Scientist: The target is the gamma subunit of the toluene-4-monooxygenase hydroxylase from Ectopseudomonas mendocina: SAFPVHAAFEKDFLVQLVVVDLNDSMDQVAEKVAYHCVNRRVAPREGVMRVRKHRSTELFPRDMTIAESGLNPTEVIDVVFEE

The starting antibody Fv, numbered sequentially along each chain, is: VH: EVQLVESGGGLVQPGGSLRLSCAASGFTFSSHSMNWVRQAPGKGLEWVGEIKLKSKKYTTHYAESVKGRFTISRDDSKNSLYLQMNSLKTEDTAVYYCARERNIVFQGYGGSSGLDPWGQGTTVTVSS VL: DIVMTQTPLSLSVTPGQPASISCKSSQSLEDSYGYSKLNWVLQKPGQSPQRLIYEVSKRASGVPDRFSGSGSGTDFTLKISRVEAEDVGVYYCMQSLQYPTFGQGTKLEIK

Predicted structure:
């Protein structure tokens, strides 16, 4: 089921509303966000993308689903490079 | 600094077994697929196998030349990669390297961008 | 398996002169985004391999700009604009579209 989030991708200057799914893993969420940012405002690069609640010090496990995360619709998440 | 250090090489007779270790530091080991590559004396590089990360269920893949005889495993809590070699043959004589897979992000997760870094290698000699 | 074929297998170069190494693959190395997964690896004497170039033309960190890669599809080239003594070693092309396979290596020597 549709689940909107506001996504702040590392080194992107925009925060974008991205529609993900309750059953998406954090890796799938990162992929959907990157689709809108990378090779547009953010250059392709090597790295490992991770997802966190906006400004959290804790990264969500990569295989955790949106449903498991405790996030609410329209919340702000960060997608960052771990490396 | 990012480092990989292999150990466990030595002299073994044909049909014997040996277990190699690779200690990782300076990066998040659990976030990367890991590879073994070998190099016979005076020869080129030959891929041996890989092990994926936890989110890919630690799936392993092997070159045909070692399938059924070699087993790759990892312990993310110890930042360690292992290669169990059974039924060793003289053809398995080589320097064994561990190497970290790198990946490109391009509108989602892209494919491999090769292997970086490589360890220093550990020598396995299979001889009577 | 994707077969990688390098030419030449050996190269002897006067310092300051250019060098060029060819790599051909048995099938296209393009992924679904159109990027070729071709890498170059250098093994200096007595050292472990080190990544030199990835995705045809992208230099790994710390690699001097005298190293450049080009090509597409099945045909790829590594060039060194001005060879230096530290460049001696064996150069391997490596595909990473699937699990890696390597060319035979090109040994670069200084004359």
């Amino acid at each position: 089921s549709a689940f909107p989030v506001h996504a702040a991708f590392e080194k992107d200057f925009l925060v974008q509303l991205v529609v993900v799914d309750l059953n998406d893993s954090m890796d799938q969420v990162a992929e959907k966000v990157a689709y809108h940012c990378v090779n547009r405002r953010v250059a392709p690069r090597e790295g490992v993308m991770r997802v966190r609640k906006h400004r959290s010090t804790e990264l969500f496990p990569r295989d955790m689903t949106i449903a498991e995360s405790g996030l609410n619709p329209t919340e702000v998440i960060d997608v960052v490079f771990e490396e | 600094e990012v480092q990989l250090v292999e150990s466990g090489g030595g002299l073994v007779q044909p049909g014997g077994s040996l277990r190699l270790s690779c200690a990782a530091s300076g990066f998040t080991f659990s976030s990367h697929s890991m590879n073994w590559v070998r190099q016979a004396p005076g020869k080129g590089l030959e891929w041996v196998g890989e092990i994926k990360l936890k989110s890919k269920k630690y799936t392993t893949h092997y070159a045909e030349s070692v399938k059924g005889r070699f087993t790759i495993s990892r312990d993310d809590s110890k930042n360690s990669l292992y290669l169990q070699m059974n039924s060793l043959k003289t053809e398995d004589t080589a320097v064994y390297y561990c190497a970290r897979e790198r990946n490109i992000v391009f509108q989602g997760y892209g494919g491999s961008s090769g292997l970086d870094p490589w360890g220093q290698g550990t020598t396995v000699t299979v001889s009577s | 398996d994707i077969v990688m074929t390098q030419t030449p297998l050996s190269l002897s170069v006067t310092p300051g002169q250019p060098a060029s190494i060819s790599c051909k693959s048995s099938q296209s190395l393009e992924d679904s985004y159109g990027y070729s997964k071709l890498n170059w690896v250098l093994q200096k004497p007595g050292q472990s391999p080190q990544r030199l170039i990835y995705e045809v033309s992208k230099r790994a960190s710390g690699v001097p700009d005298r190293f450049s890669g080009s090509g597409s599809g099945t045909d790829f080239t590594l060039k060194i604009s001005r060879v230096e003594a530290e460049d001696v070693g064996v150069y391997y092309c490596m595909q990473s579209l699937q699990y890696p396979t390597f060319g035979q290596g090109t040994k670069l020597e200084i004359k």

Colleague: Every structure and binding effect we discuss is predicted by computation, not measured.

Scientist: Is the variant with VH G108W and Y109M, in CDR-H3, worth pursuing?

Colleague: No, it's predicted to bind worse. The tryptophan hydrogen-bonds to target E31, which glycine only grazes. But methionine loses the tyrosine's packing against target D27, E31 and M49, and its hydrogen bond to that last residue's backbone. Either edit could be responsible.

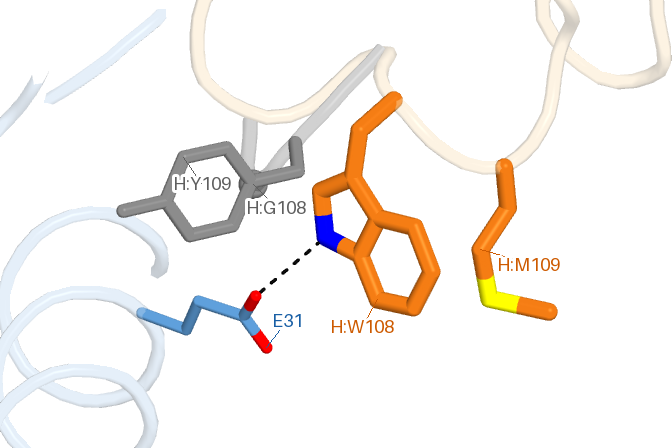
VH G108W and Y109M near target E31, with old side chains gray (overlaid on the new pose), new ones orange and target residues blue. In every panel, a dashed line is a polar contact in that particular model; only those that persist from model to model count as bonds in the text.

Scientist: Does VH S55R with N103D reduce affinity for the target?

Colleague: Yes, predicted affinity falls sharply. In CDR-H2, the arginine forms a salt bridge with target D27 but sits near target R62, which may repel it. The aspartate keeps CDR-H3's backbone bond to target G47, while VH S31 loses its hydrogen bond to target E82. The starting design remains the current lead.

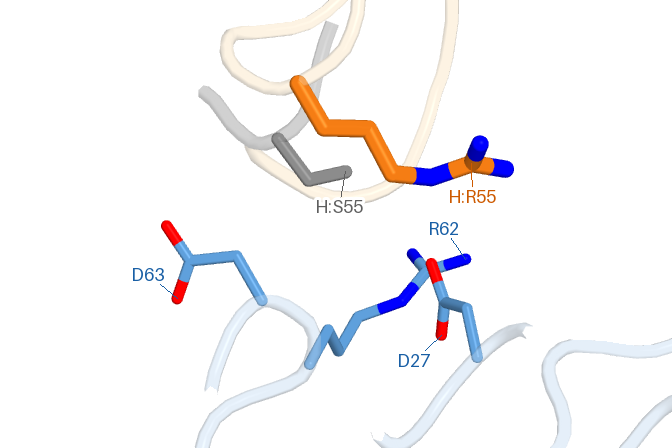
VH S55R with target D27, R62 and D63.

Scientist: Is binding lost with VH L53Y and F106Y?

Colleague: No, a gain is predicted, and this becomes the current lead. VH Y53 rests against target R62, which leucine hardly reaches, and aromatic rings suit arginine's flat charged group. VH Y106 still lies against target P44 but leaves N39. The arginine contact may explain the gain, though this step doesn't separate the edits.

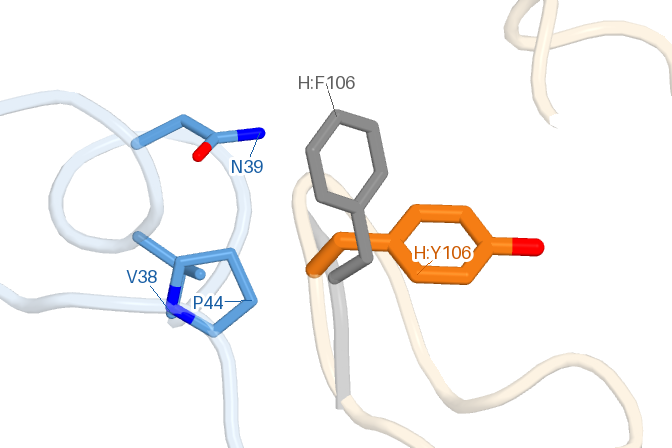
VH F106Y with target V38, N39 and P44.

Scientist: What's the likely effect of VH R102Y?

Colleague: A large loss in predicted binding. This CDR-H3 arginine forms a salt bridge with target E46. Tyrosine lies against target E46 and G47 but has no positive charge, which suggests that packing can't replace the charge pairing.

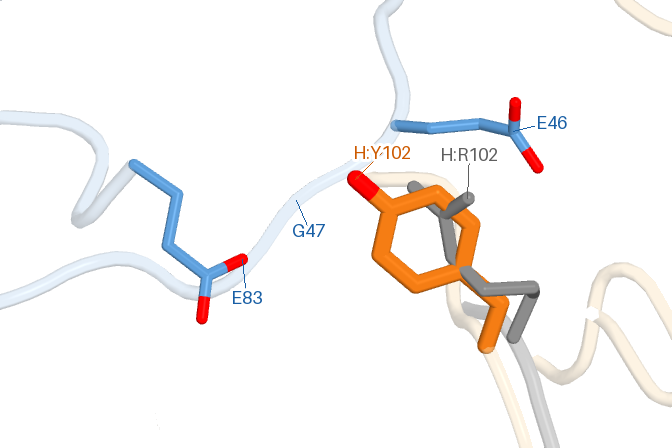
VH R102Y with target E46, G47 and E83.

Scientist: Is VH N103E, next door, worth pursuing?

Colleague: Not for binding, which is predicted to stay about the same. Both residues hydrogen-bond to target G47 backbone to backbone, so the side chain probably has some freedom. The current lead keeps its asparagine.

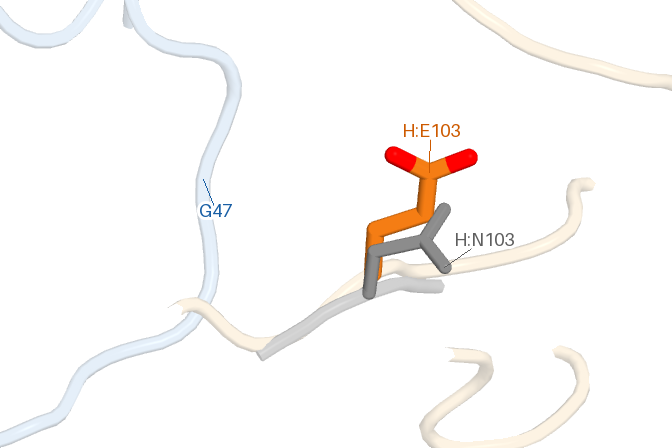
VH N103E beside target G47.

Scientist: Do VH S31W and K54Y reduce affinity?

Colleague: Yes, the computed drop is large. In CDR-H1, tryptophan spreads across target V48, R50, R62 and E82 but gives up serine's hydrogen bond to target E82. The tyrosine bonds to target D63, which lysine only brushes. Meanwhile VH T28 slips off target E82, and VH S55 off target D63, so the added bulk may displace its neighbours.

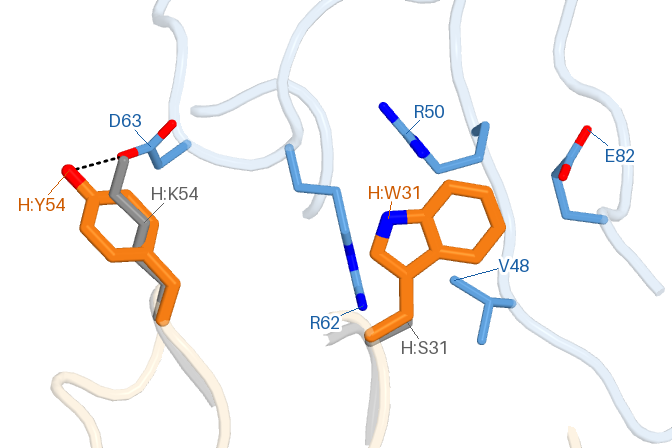
VH S31W and K54Y with target V48, R50, R62, D63 and E82.

Scientist: Is binding lost with VH S113G in CDR-H3?

Colleague: No, it's predicted to be preserved. Glycine gives up serine's packing and hydrogen bond with target E46. That glutamate still has salt bridges to VH R102 and the framework residue VL R51, which may make the serine dispensable here. The current lead is unchanged.

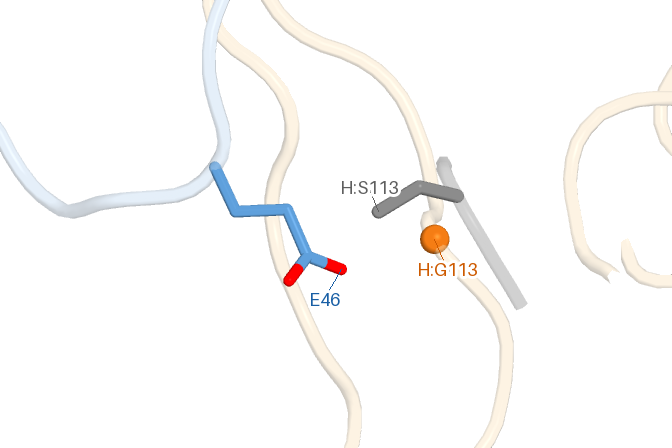
VH S113G beside target E46.

Scientist: What should we expect from VH Q107Y?

Colleague: Likely no real change in modelled binding. This CDR-H3 glutamine leans on Y35 in a target helix. Tyrosine keeps that contact and reaches target N39 too, without evident benefit, so it isn't kept.

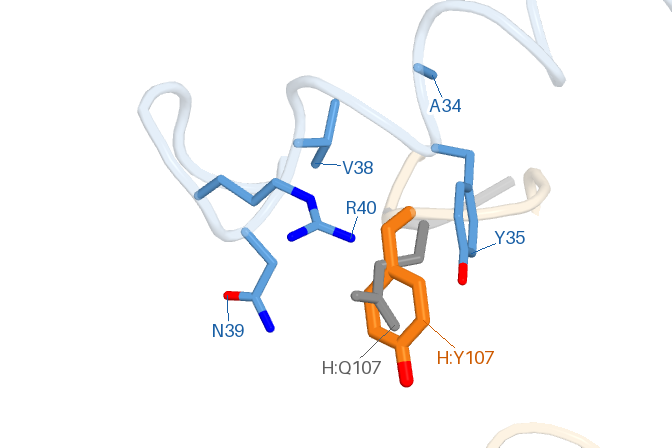
VH Q107Y with target Y35, V38 and N39.

Scientist: Is VH Q107P worth pursuing?

Colleague: Yes, it's predicted to bind better and joins the current lead. Proline extends the contact from target Y35 to the loop residues V38 and N39. Its compact nonpolar ring may fit that surface while steadying CDR-H3. Elsewhere, VH H32 gains packing and a hydrogen bond with target E83.

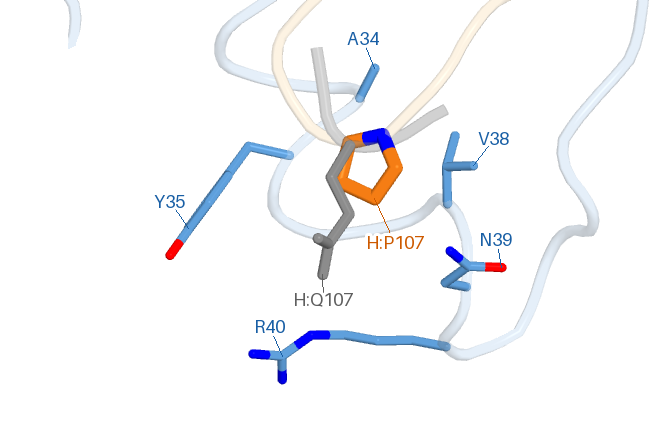
VH Q107P with target Y35, V38 and N39.

Scientist: Does combining VH N103E and S113G reduce affinity?

Colleague: Yes, predicted affinity falls, although each edit alone is about neutral on the previous lead. The backbone bond to target G47 survives, but serine's bond to target E46 goes, and VH H32 and I104 stop packing against target E83 and R45, respectively. Edits tolerated separately needn't be tolerated together on a new background.

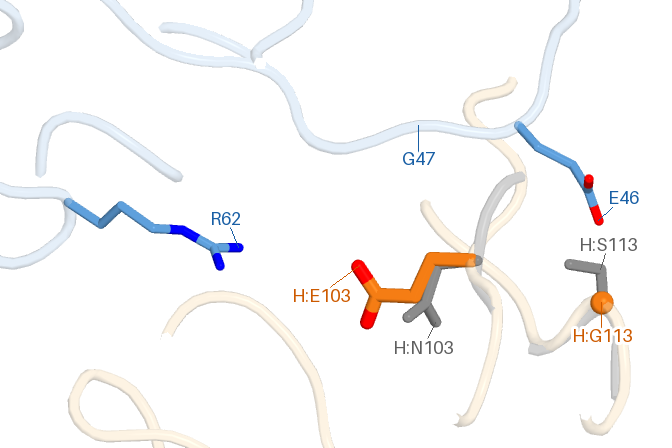
VH N103E and S113G with target E46, G47 and R62.

Scientist: Is binding lost with VH T28N and N103H?

Colleague: Yes, modelled binding declines. In CDR-H1, asparagine adds a hydrogen bond to target E82 but loses threonine's packing against target E83, and VH H32 loses its packing there too. The new histidine retains the backbone bond to target G47. A looser fit around the target's C-terminus may be the cost, though neither edit is isolated.

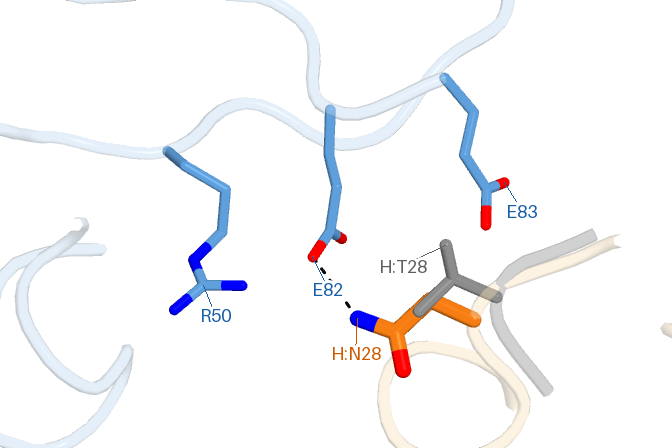
VH T28N with target R50, E82 and E83.

Scientist: What's the likely effect of VH H32Y with G108V?

Colleague: A steep loss in predicted binding. Tyrosine settles against target V48, abandoning histidine's hydrogen bond to target E83, and VH T28 loses its backbone bond to that glutamate. Valine only skims target Y35, adding bulk where glycine lies beside the helix. Both edits could contribute.

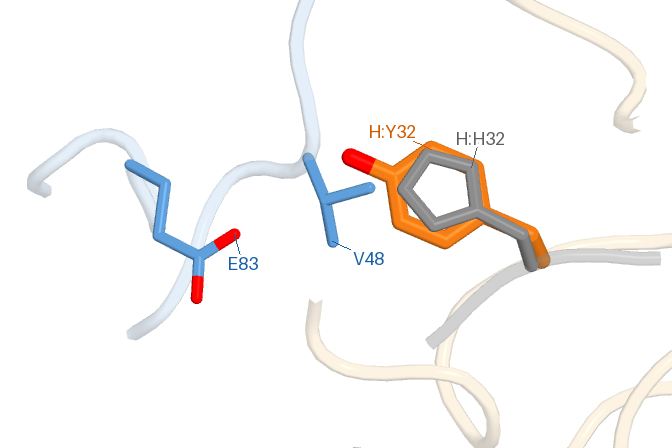
VH H32Y with target V48 and E83.

Scientist: Is the variant with VH G110V and S113G worth pursuing?

Colleague: Yes, it's predicted to bind better, and both edits enter the current lead. Valine packs against target E31, which glycine scarcely meets, while the serine's bond to target E46 disappears again. Since VH S113G alone is about neutral in an earlier step, valine is the likelier contributor, but it never appears as a single edit.

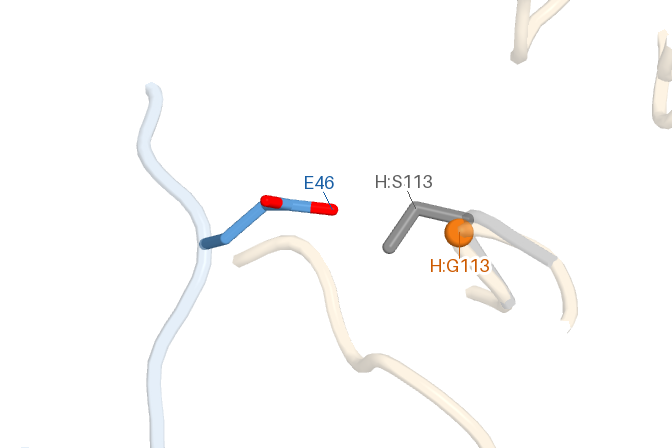
VH S113G next to target E46.

Scientist: Does VH G108S reduce affinity?

Colleague: Yes, by a large predicted margin. Glycine lightly touches target E31, A34 and Y35, and serine only grazes E31 and Y35 of that helix. VH P107 even gains contact with target Y35, so the contacts don't explain the loss. Perhaps the loop needs a backbone shape that glycine adopts most easily.

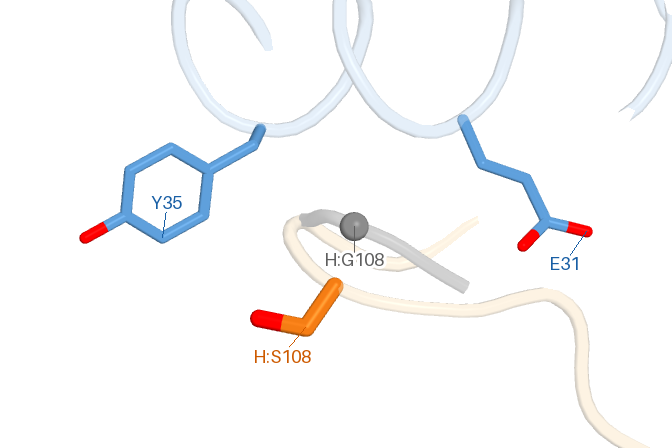
VH G108S with target E31 and Y35.

Scientist: Is binding lost with VH P107R and S112P?

Colleague: No, it's expected to hold about level. Where proline meets target V38 and N39, arginine meets target V38 and Y35 and hydrogen-bonds to the latter's backbone. Repulsion from nearby target R40 may offset that bond. VH position 112 has no lasting target contact either way. Neither edit is carried forward.

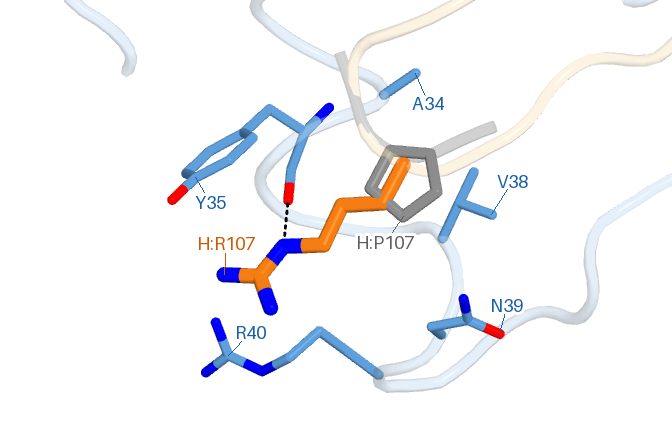
VH P107R with target Y35, V38, N39 and R40.

Scientist: What's likely to happen with VH N103E and P107Y?

Colleague: Computed binding falls a long way. Glutamate keeps the backbone bond to target G47, and tyrosine covers target Y35 as well as proline's partners, so local contacts don't account for it. Farther off, VH T28 loses its packing and VH H32 its hydrogen bond with target E83. Removing proline might shift how the binder sits, but the glutamate could share the blame.

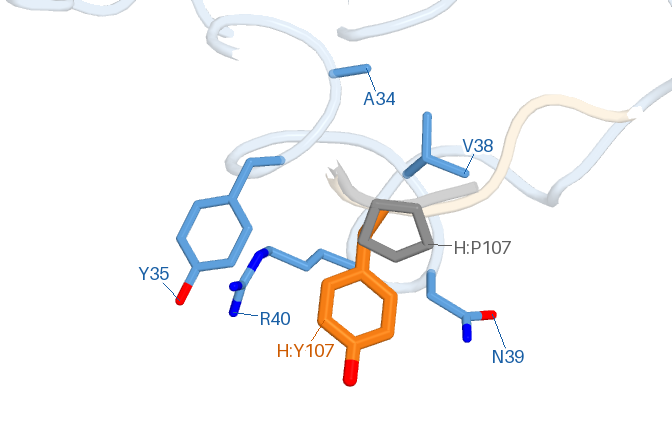
VH P107Y with target Y35, V38 and N39.

Scientist: Is VH P107Y with G108V worth pursuing?

Colleague: No, it's predicted to bind far worse. Both new residues gain packing against target Y35, but VH V110 comes away from target E31, and VH T28 from target E83. The result fits a need for glycine at VH 108, although losing proline may matter too.

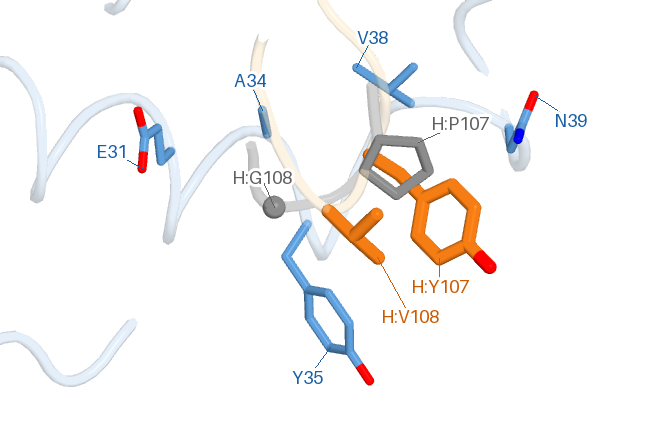
VH P107Y and G108V with target E31, A34, Y35, V38 and N39.

Scientist: Do VH T28E and Y109A reduce affinity?

Colleague: Yes, predicted affinity drops, so the current lead stands. The glutamate loses threonine's packing against target E83 and brings a negative charge close to target E82. VH Y109 has no stable target contact in this lead, and alanine only brushes target E31. Repulsion is a plausible cause, though the tyrosine might also support its loop.

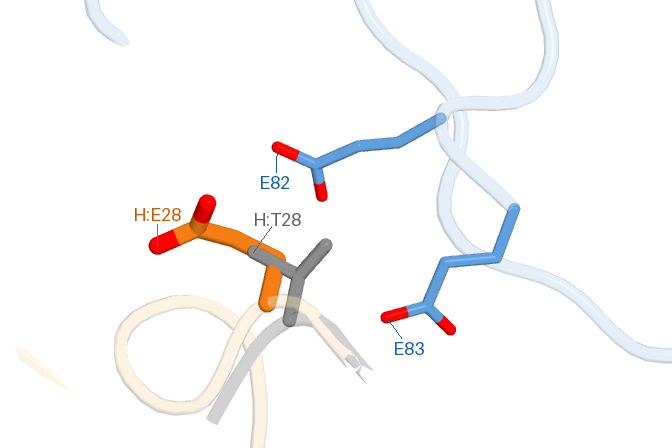
VH T28E with target E82 and E83.

Scientist: Which variant ranks best overall?

Colleague: The one carrying VH L53Y, F106Y, Q107P, G110V and S113G. It's predicted to bind far better than the start, with a confidently modelled interface: VH: EVQLVESGGGLVQPGGSLRLSCAASGFTFSSHSMNWVRQAPGKGLEWVGEIKYKSKKYTTHYAESVKGRFTISRDDSKNSLYLQMNSLKTEDTAVYYCARERNIVYPGYVGSGGLDPWGQGTTVTVSS VL: DIVMTQTPLSLSVTPGQPASISCKSSQSLEDSYGYSKLNWVLQKPGQSPQRLIYEVSKRASGVPDRFSGSGSGTDFTLKISRVEAEDVGVYYCMQSLQYPTFGQGTKLEIK

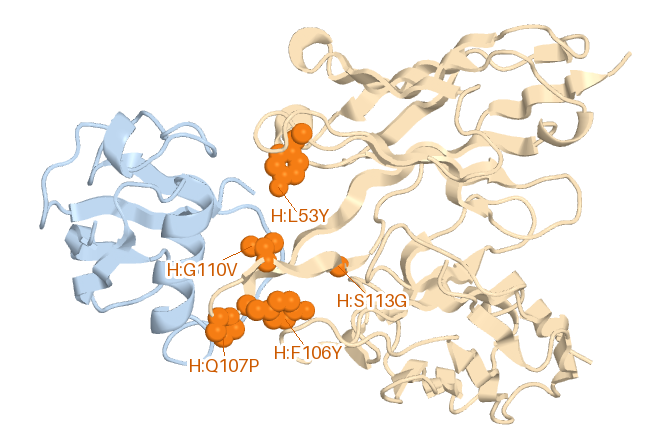
The whole final complex, with the target pale blue, the binder pale orange and side chains that differ from the start as orange spheres.

Scientist: So what does this target want from a binder?

Colleague: The predictions favor positive charge around target E46, supplied by VH R102 and VL R51, with VL Y54 packed alongside. CDR-H3 holds the same target loop through backbone bonds, VH N103 to target G47 and VH V105 to target R45, while that valine's nonpolar side chain sits against target M49 and F81.

Around the target helix, they favor proline at VH 107 against target V38 and N39, and glycine at VH 108. Valine at VH 110 against target E31 also looks useful, as does tyrosine at VH 53 against target R62, though both arrive in paired edits. At the acidic end, target E82 and E83, they favor keeping the modest polar residues VH T28, S31 and H32.

They argue against giving up the charge at VH 102 or putting a side chain at VH 108. With less certainty, they discourage bulky aromatics at VH 31 and 32, and placing like charges near target R62 or E82. Extra contact at one position often comes with lost contact elsewhere, so each edit needs judging across the whole interface.